Engineer: The site on the SMP-LTD domain of yeast Tricalbin-1 mixes hydrophobic side chains with several lysines. How does a binder cover the greasy surface while accommodating those charges?

The target sequence is: DYESLEWLNAFLDKYWPILEPSVSQLIVQQANEQMATNEAIPKFITQLWIDELTLGVKPPRVDLVKTFQNTASDVVVMDWGISFTPHDLCDMSAKQVRNYVNELAVVKAKIFGITIPVSVSDIAFKAHARVKFKLMTPFPHVETVNIQLLKVPDFDFVATLFGRSIFNWEILAIPGLMTLIQKMAKKYMGPILLPPFSLQLNIP

The starting minibinder is: SKAARMQYVNNLVIILVETTGVALYMLKEENDEVTFDIVEDAIEVIKNLGRAAVKTADKGGDDPEEKELAKKVIKYVKAAVKELKKILKEKRQ

The two are predicted to dock like this:
Amino acid sequence: DYESLEWLNAFLDKYWPILEPSVSQLIVQQANEQMATNEAIPKFITQLWIDELTLGVKPPRVDLVKTFQNTASDVVVMDWGISFTPHDLCDMSAKQVRNYVNELAVVKAKIFGITIPVSVSDIAFKAHARVKFKLMTPFPHVETVNIQLLKVPDFDFVATLFGRSIFNWEILAIPGLMTLIQKMAKKYMGPILLPPFSLQLNIP
Amino acid sequence: SKAARMQYVNNLVIILVETTGVALYMLKEENDEVTFDIVEDAIEVIKNLGRAAVKTADKGGDDPEEKELAKKVIKYVKAAVKELKKILKEKRQ
């Protein structure tokens, strides 16, 4: 139902500046909690956390919404398709570029006792999720929200080393080092940075 | 200055040792082509880090501390590359 989604994306375009700080804060909180206990993290990384996150001024796009008809009277089940892509700055004026905030995450990894800051940018994310609302009579009328991924999300990003400790521009210019960092980041941080396959929120 | 050169070389050595440790860990725990590709890149980076460290230490001329550090870097790089290549070859059989 393609035509019904334009109103939703237009609403999101307007609401995103209000929503973005809260979404970013929630992501940092949830991701850091999961990374602290995630056994999939290689043992040479003793700590991993998101230090800073902004999703920028470009909102995500809703590609698909389907609400199921044959559910219990107190259960609403929906399928959502959501995509997030970085904005291409090449089509913007100098004034627009100056006022534009692109997405950025600073992720810190402690490897053999050394904290390594990694900047993550050009974040592209596409996911399909099933959302189940369990309804209740008292306000706010939603008891729980269960979010379940229907498949492994498409996720891509660019990672660079950033920091003033032992990584400066002279060291980062060493042949092959930046390429190595990007390959390692994609191998290990991509799967770790994905949201969990299932998440339940208790609203009260 | 000597202090600035020594700090830079020490930073290069830290990264060199860390890169080697991570590459060895990856080869012990994983057997996929992505891992092998990353380790091949790591071997070249280890060599390049070593070259930068030795070149910087050589700027100190006949300073015994800088010469000894350069010798240790060369020895470490040769050992690390040899071990990584050995394991990589064994894993690809």

Analyst: All structures and binding effects here are computed estimates, with no measurements behind them. Each round is compared with the baseline, the best design so far. Residues are the binder's unless assigned to the target.

Engineer: Would Y25R+A52I be worth keeping?

Analyst: No, predicted binding declines. Tyr25 lies against target Lys43 and Phe44 and hydrogen-bonds to that lysine's backbone, while Ala52 grazes target Ile174. Losing the ring or enlarging the alanine could hurt, but the variant cannot be placed reliably.

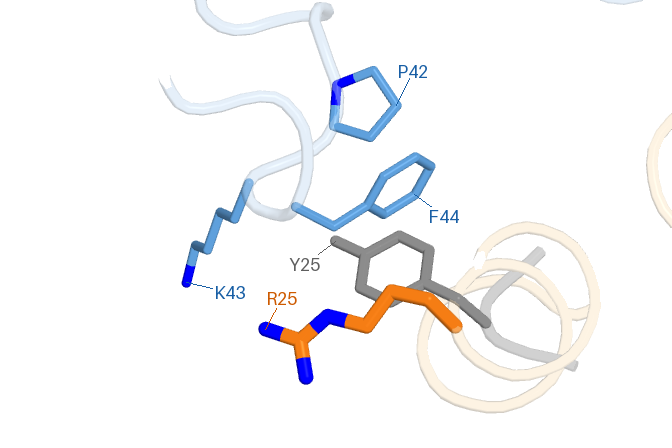
Y25R beside target Pro42, Lys43 and Phe44, with the old side chain gray, the new one orange and target residues blue. Throughout, dashed lines are the polar contacts of just the one model drawn; the text follows the consensus of the predictions, so the two can differ.

Engineer: Would V13L+E18V raise or lower binding?

Analyst: Neither, by prediction. Position 13 makes no lasting contact. Glu18 rests on target Phe112 and Ile114, whereas Val18 only skims that hydrophobic patch. Valine may suit the chemistry but lack the reach.

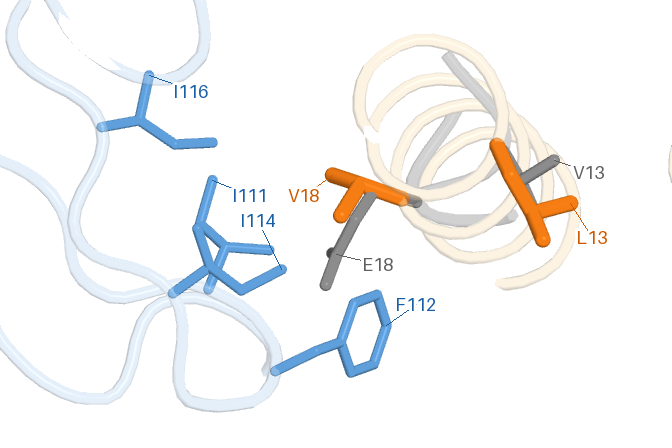
E18V and V13L, with target Ile111, Phe112, Ile114 and Ile116.

Engineer: What is the net effect of N11F+M26Y+D32Q?

Analyst: A large predicted loss. In the baseline, Asn11 meets target Ile166, Met26 meets target Lys187 and Tyr188, and Asp32 pairs with that lysine. Added bulk or lost charge could be responsible, but no dependable pose emerges.

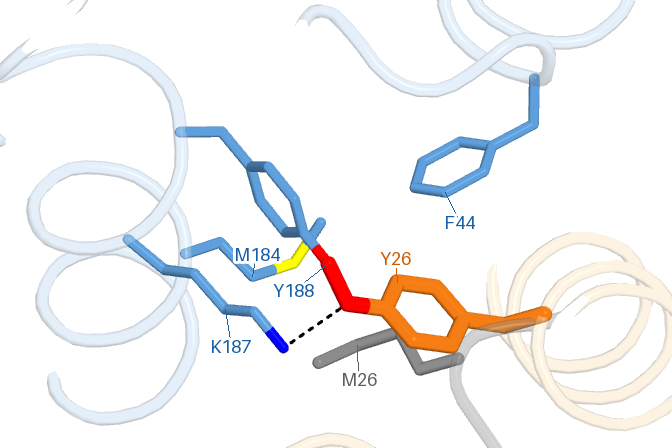
M26Y near target Phe44, Met184, Lys187 and Tyr188.

Engineer: Would I38E+V45Q lose grip on the target?

Analyst: Yes, its modelled grip loosens greatly. Ile38 and Val45 cover a target stretch including Leu177, Leu180 and Met184. The variant has no trustworthy pose, plausibly because burying polar groups there strips away their water without compensation.

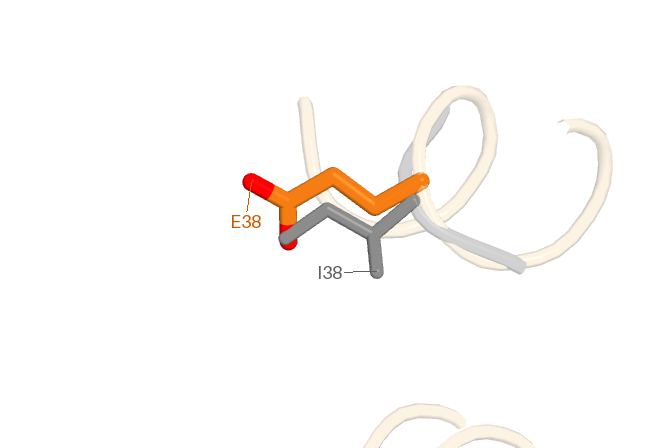
I38E, with the old binder laid onto the new pose.

Engineer: Suppose G21F+N48A were present. Would this be a poorer binder?

Analyst: No, it is predicted to be about as good. Phe21 reaches target Phe112, but Ala48 gives up a hydrogen bond to the backbone of target Pro175, and Tyr25 loses its backbone bond too. These changes may cancel.

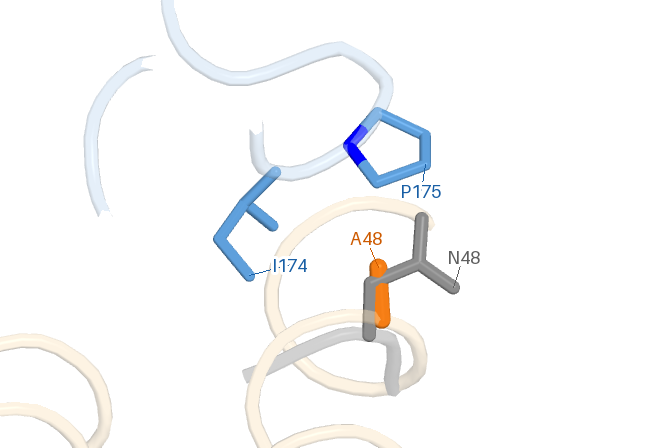
N48A beside target Ile174 and Pro175.

Engineer: Would swapping to V13L+I15L+A53L improve our hit?

Analyst: No, the predicted change is lateral. Ile15 touches target Ile166, Phe167 and Ile171; Leu15 keeps only the phenylalanine, while neighboring contacts rearrange. Positions 13 and 53 stay off the interface.

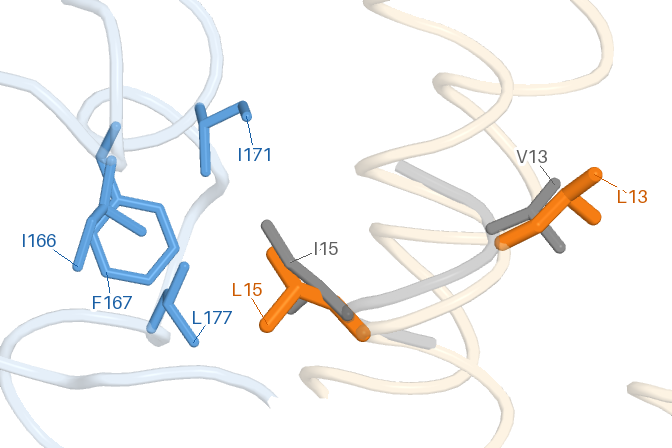
I15L and V13L, with target Ile166, Phe167, Ile171 and Leu177.

Engineer: Is V22I+N48V worth adopting?

Analyst: Not especially; computed binding barely changes. Ile22 keeps target Phe44 and Met184 and adds target Phe112. Val48 trades the backbone hydrogen bond for packing against target Ile174, perhaps an even exchange.

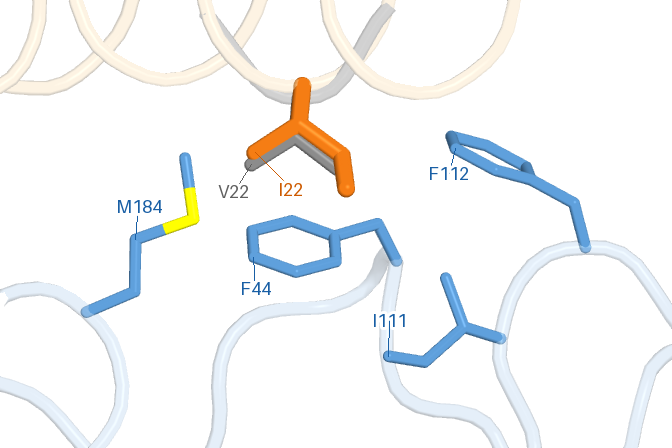
V22I among target Phe44, Ile111, Phe112 and Met184.

Engineer: Which way would I15L+E18I move binding?

Analyst: Up, the prediction says, so this becomes the baseline. Leu15 shifts toward target Leu161 and Phe162 while retaining target Ile171, and Ile18 sits on target Ile114 and Ile116. Replacing a carboxylate with a hydrocarbon larger than valine plausibly suits this nonpolar strand, though neither mutation appears alone.

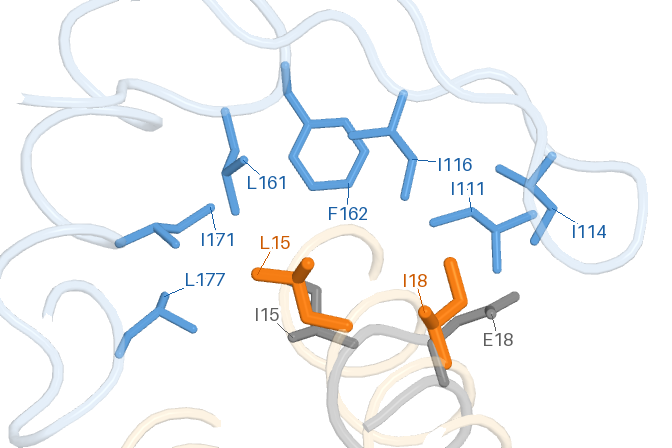
I15L and E18I, with target Ile114, Ile116, Leu161, Phe162 and Ile171.

Engineer: What does L12W+G21K+K59E do on balance?

Analyst: It brings a slight predicted gain and is carried forward. Leu12 touches target Ile174; the broad Trp12 ring also spans target Phe167, Glu170 and Ile171. Lys21 lies against target Phe112, which glycine hardly reaches, and position 59 makes no steady contact. Wider coverage may explain the gain.

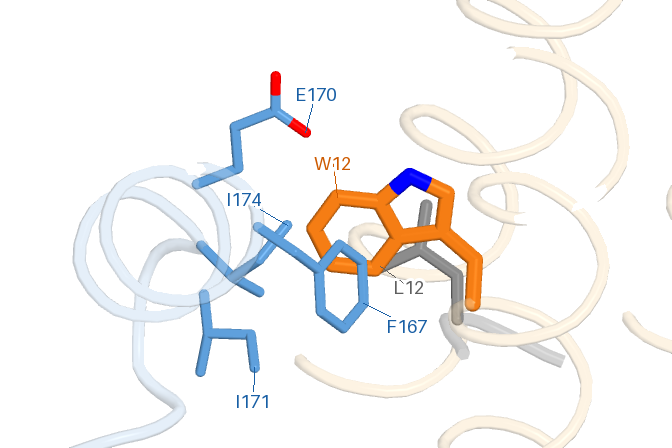
L12W beside target Phe167, Glu170, Ile171 and Ile174.

Engineer: Would V13K+V22I+F36Y loosen the grip?

Analyst: No, the expected grip stays the same. Like valine, Ile22 meets target Phe44 and Met184, and positions 13 and 36 remain unengaged. Elsewhere, Tyr25 gains a backbone hydrogen bond while Ile18 loses its strand contacts.

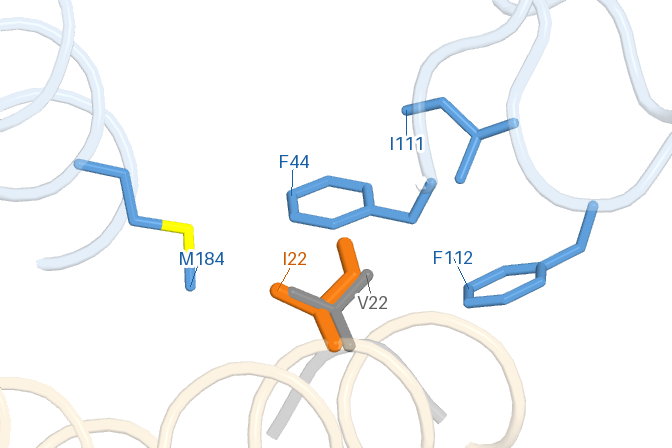
V22I with target Phe44, Ile111, Phe112 and Met184.

Engineer: Would V13K+V22I+E66I make a poorer binder?

Analyst: No, a comparable one in the prediction. Ile22 adds target Ile111, while Met26 loses target Tyr188. Neither position 13 nor 66 holds a target contact.

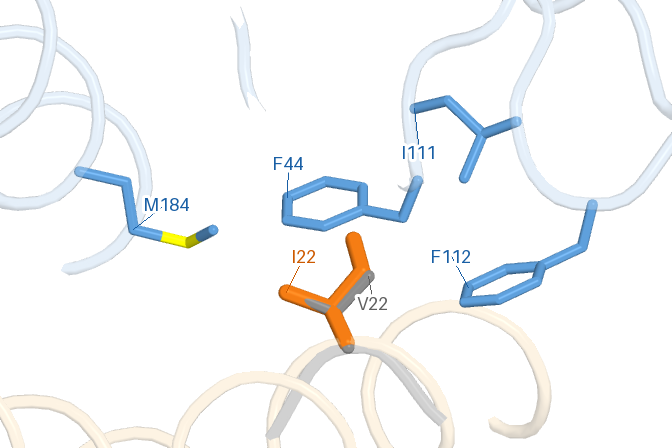
V22I near target Phe44, Ile111, Phe112 and Met184.

Engineer: Is Q7E+D37E+L69V an improvement?

Analyst: No, it is modelled as a sideways step. Glu37 drops the salt bridge from Asp37 to target Lys183, and positions 7 and 69 are out of contact. That bridge may be dispensable, or offset by new packing against target Phe162.

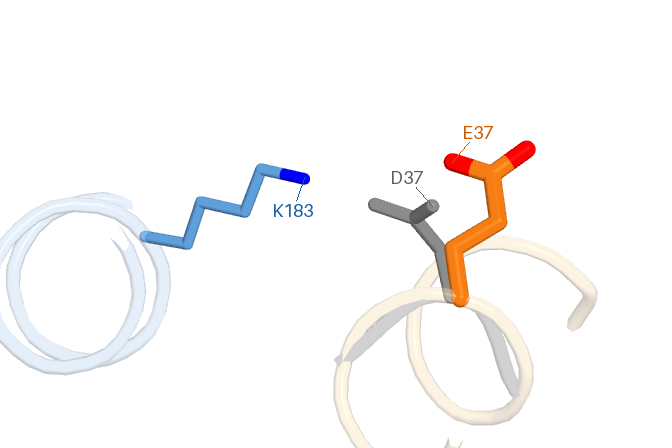
D37E beside target Lys183.

Engineer: Would V22I+V34E+R92K be worth keeping?

Analyst: Yes, predicted binding improves slightly, making it the baseline. Val34 only brushes target Lys187, whereas Glu34 lies against it and forms a salt bridge. Ile22 keeps the same partners and position 92 has none, so the charge pair is a plausible but unproven cause.

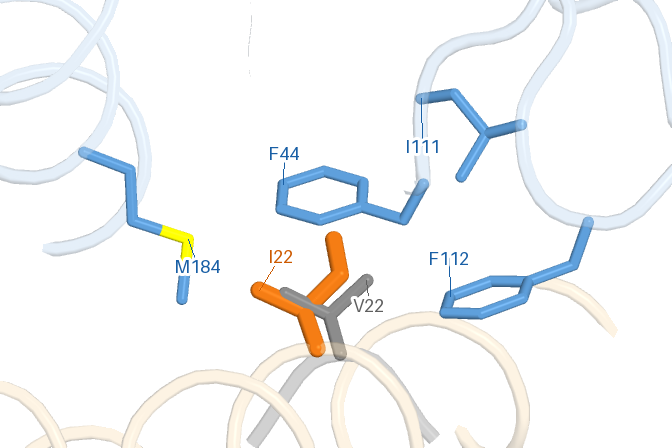
V22I alongside target Phe44, Ile111, Phe112 and Met184.

Engineer: Would I18V+I22V raise binding or lower it?

Analyst: It is expected to leave binding unchanged, so both isoleucines stay. Val18 keeps target Ile116 but loses target Ile114; Val22 keeps target Phe44 but loses target Met184. Met26 picks up that methionine, perhaps compensating.

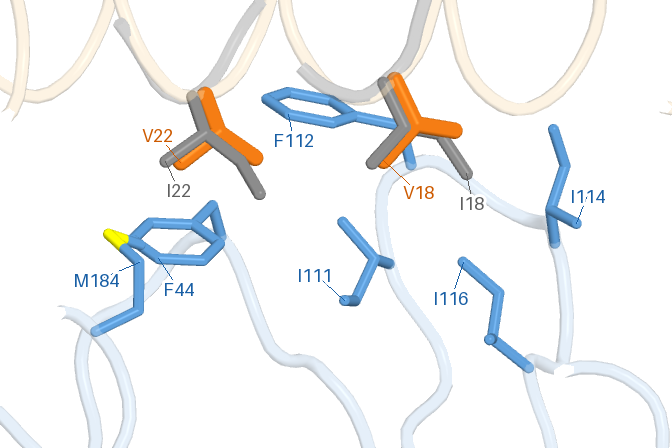
I22V and I18V, with target Phe44, Ile114, Ile116 and Met184.

Engineer: What is the net result of Y8I+M26A+D41Y?

Analyst: A loss in computed binding. Ile8 lacks the tyrosine's contact with target Glu170, and Ala26 largely withdraws from target Lys187 and Tyr188. Tyr41 adds packing around target Thr179 and Leu180 but forfeits the salt bridge to target Lys183. Glu34 and Asp37 lose their bridges too, suggesting that the added packing cannot repay the combined losses.

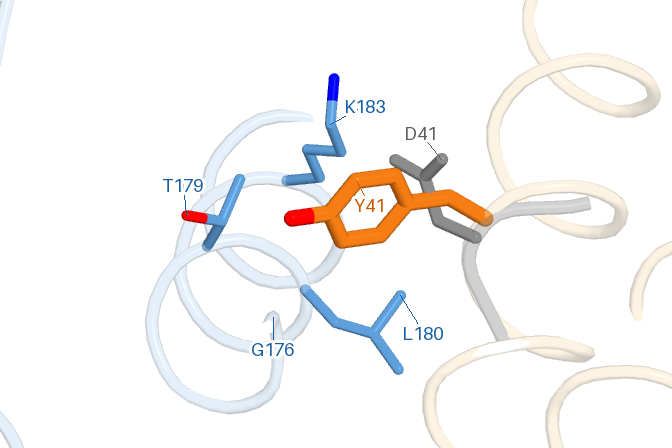
D41Y with target Gly176, Thr179, Leu180 and Lys183.

Engineer: Would I18F+I22L+N48Y weaken the hold?

Analyst: Yes, the predicted hold weakens sharply. Phe18 adds target Ile111 and Phe112, Leu22 also meets that phenylalanine, and Tyr48 lacks the hydrogen bond to target Pro175. Meanwhile Tyr8, Asn11 and Trp12 all leave target Phe167. The extra bulk may displace the binder's first helix.

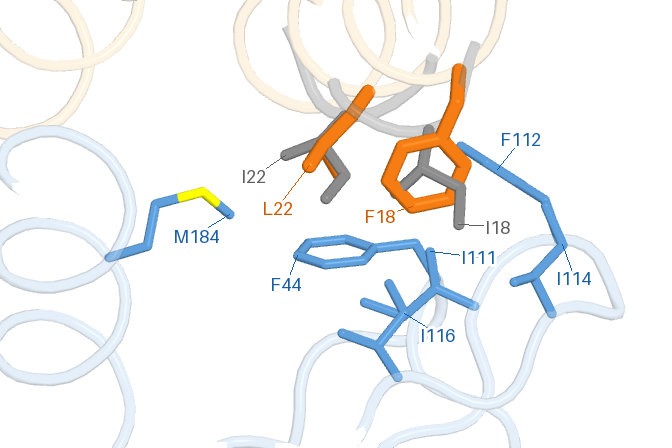
I18F and I22L, with target Phe44, Ile111, Phe112, Ile114, Ile116 and Met184.

Engineer: With D58K+E66I, would the binder be poorer?

Analyst: No, slightly better by prediction, and both are kept. Neither position has a steady target contact before or after. Leu15 gains target Phe167, but the contacts do not explain how these mutations help.

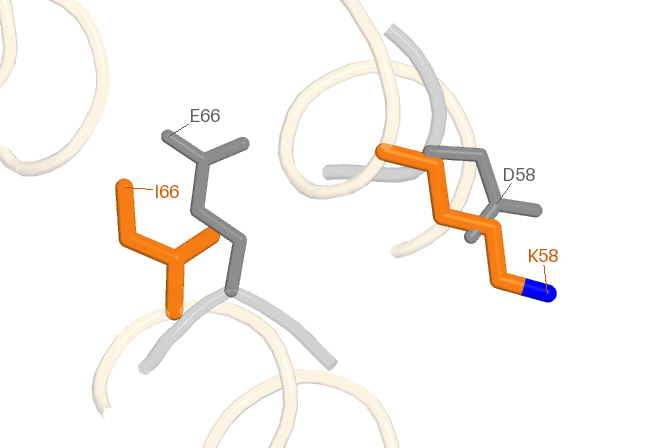
D58K and E66I, with no target residue close enough to draw.

Engineer: Which design comes out best overall?

Analyst: The one carrying L12W+I15L+E18I+G21K+V22I+V34E+D58K+K59E+E66I+R92K. Its predicted binding is far better than the starting design's, with moderate confidence in the interface.

Its sequence is: SKAARMQYVNNWVILLVITTKIALYMLKEENDEETFDIVEDAIEVIKNLGRAAVKTAKEGGDDPEIKELAKKVIKYVKAAVKELKKILKEKKQ

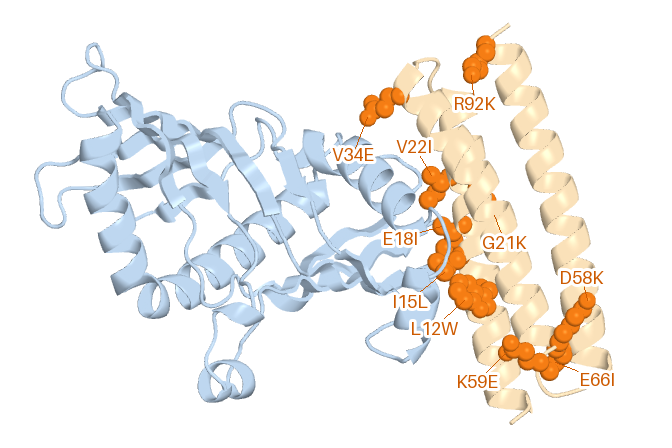
The final complex, with the target pale blue, the binder pale orange and side chains that differ from the start as orange spheres.

Engineer: So what does this target want from a binder?

Analyst: The predictions favor a hydrophobic face on the first helix: Trp12 over target Phe167 and Ile171, Leu15 against target Leu161 and Phe162, and medium aliphatic side chains at 18 and 22, where valine also serves. Tyr25 covers target Phe44, and Met26 meets target Tyr188. On the second helix, they favor nonpolar Ile38 and Val45, while Asn48 supplies a hydrogen bond that appears replaceable.

They also favor acids around the target's lysines: Glu30, Asp32 and Glu34 for target Lys187, and Asp37 and Asp41 for target Lys183. Since mutations come in groups, the warnings apply to combinations. The predictions disfavor polar groups at 38 and 45, added aromatic bulk at 18 and 48 or at 11 and 26, and sets that remove Tyr25 or disturb Met26 together with the acidic rim.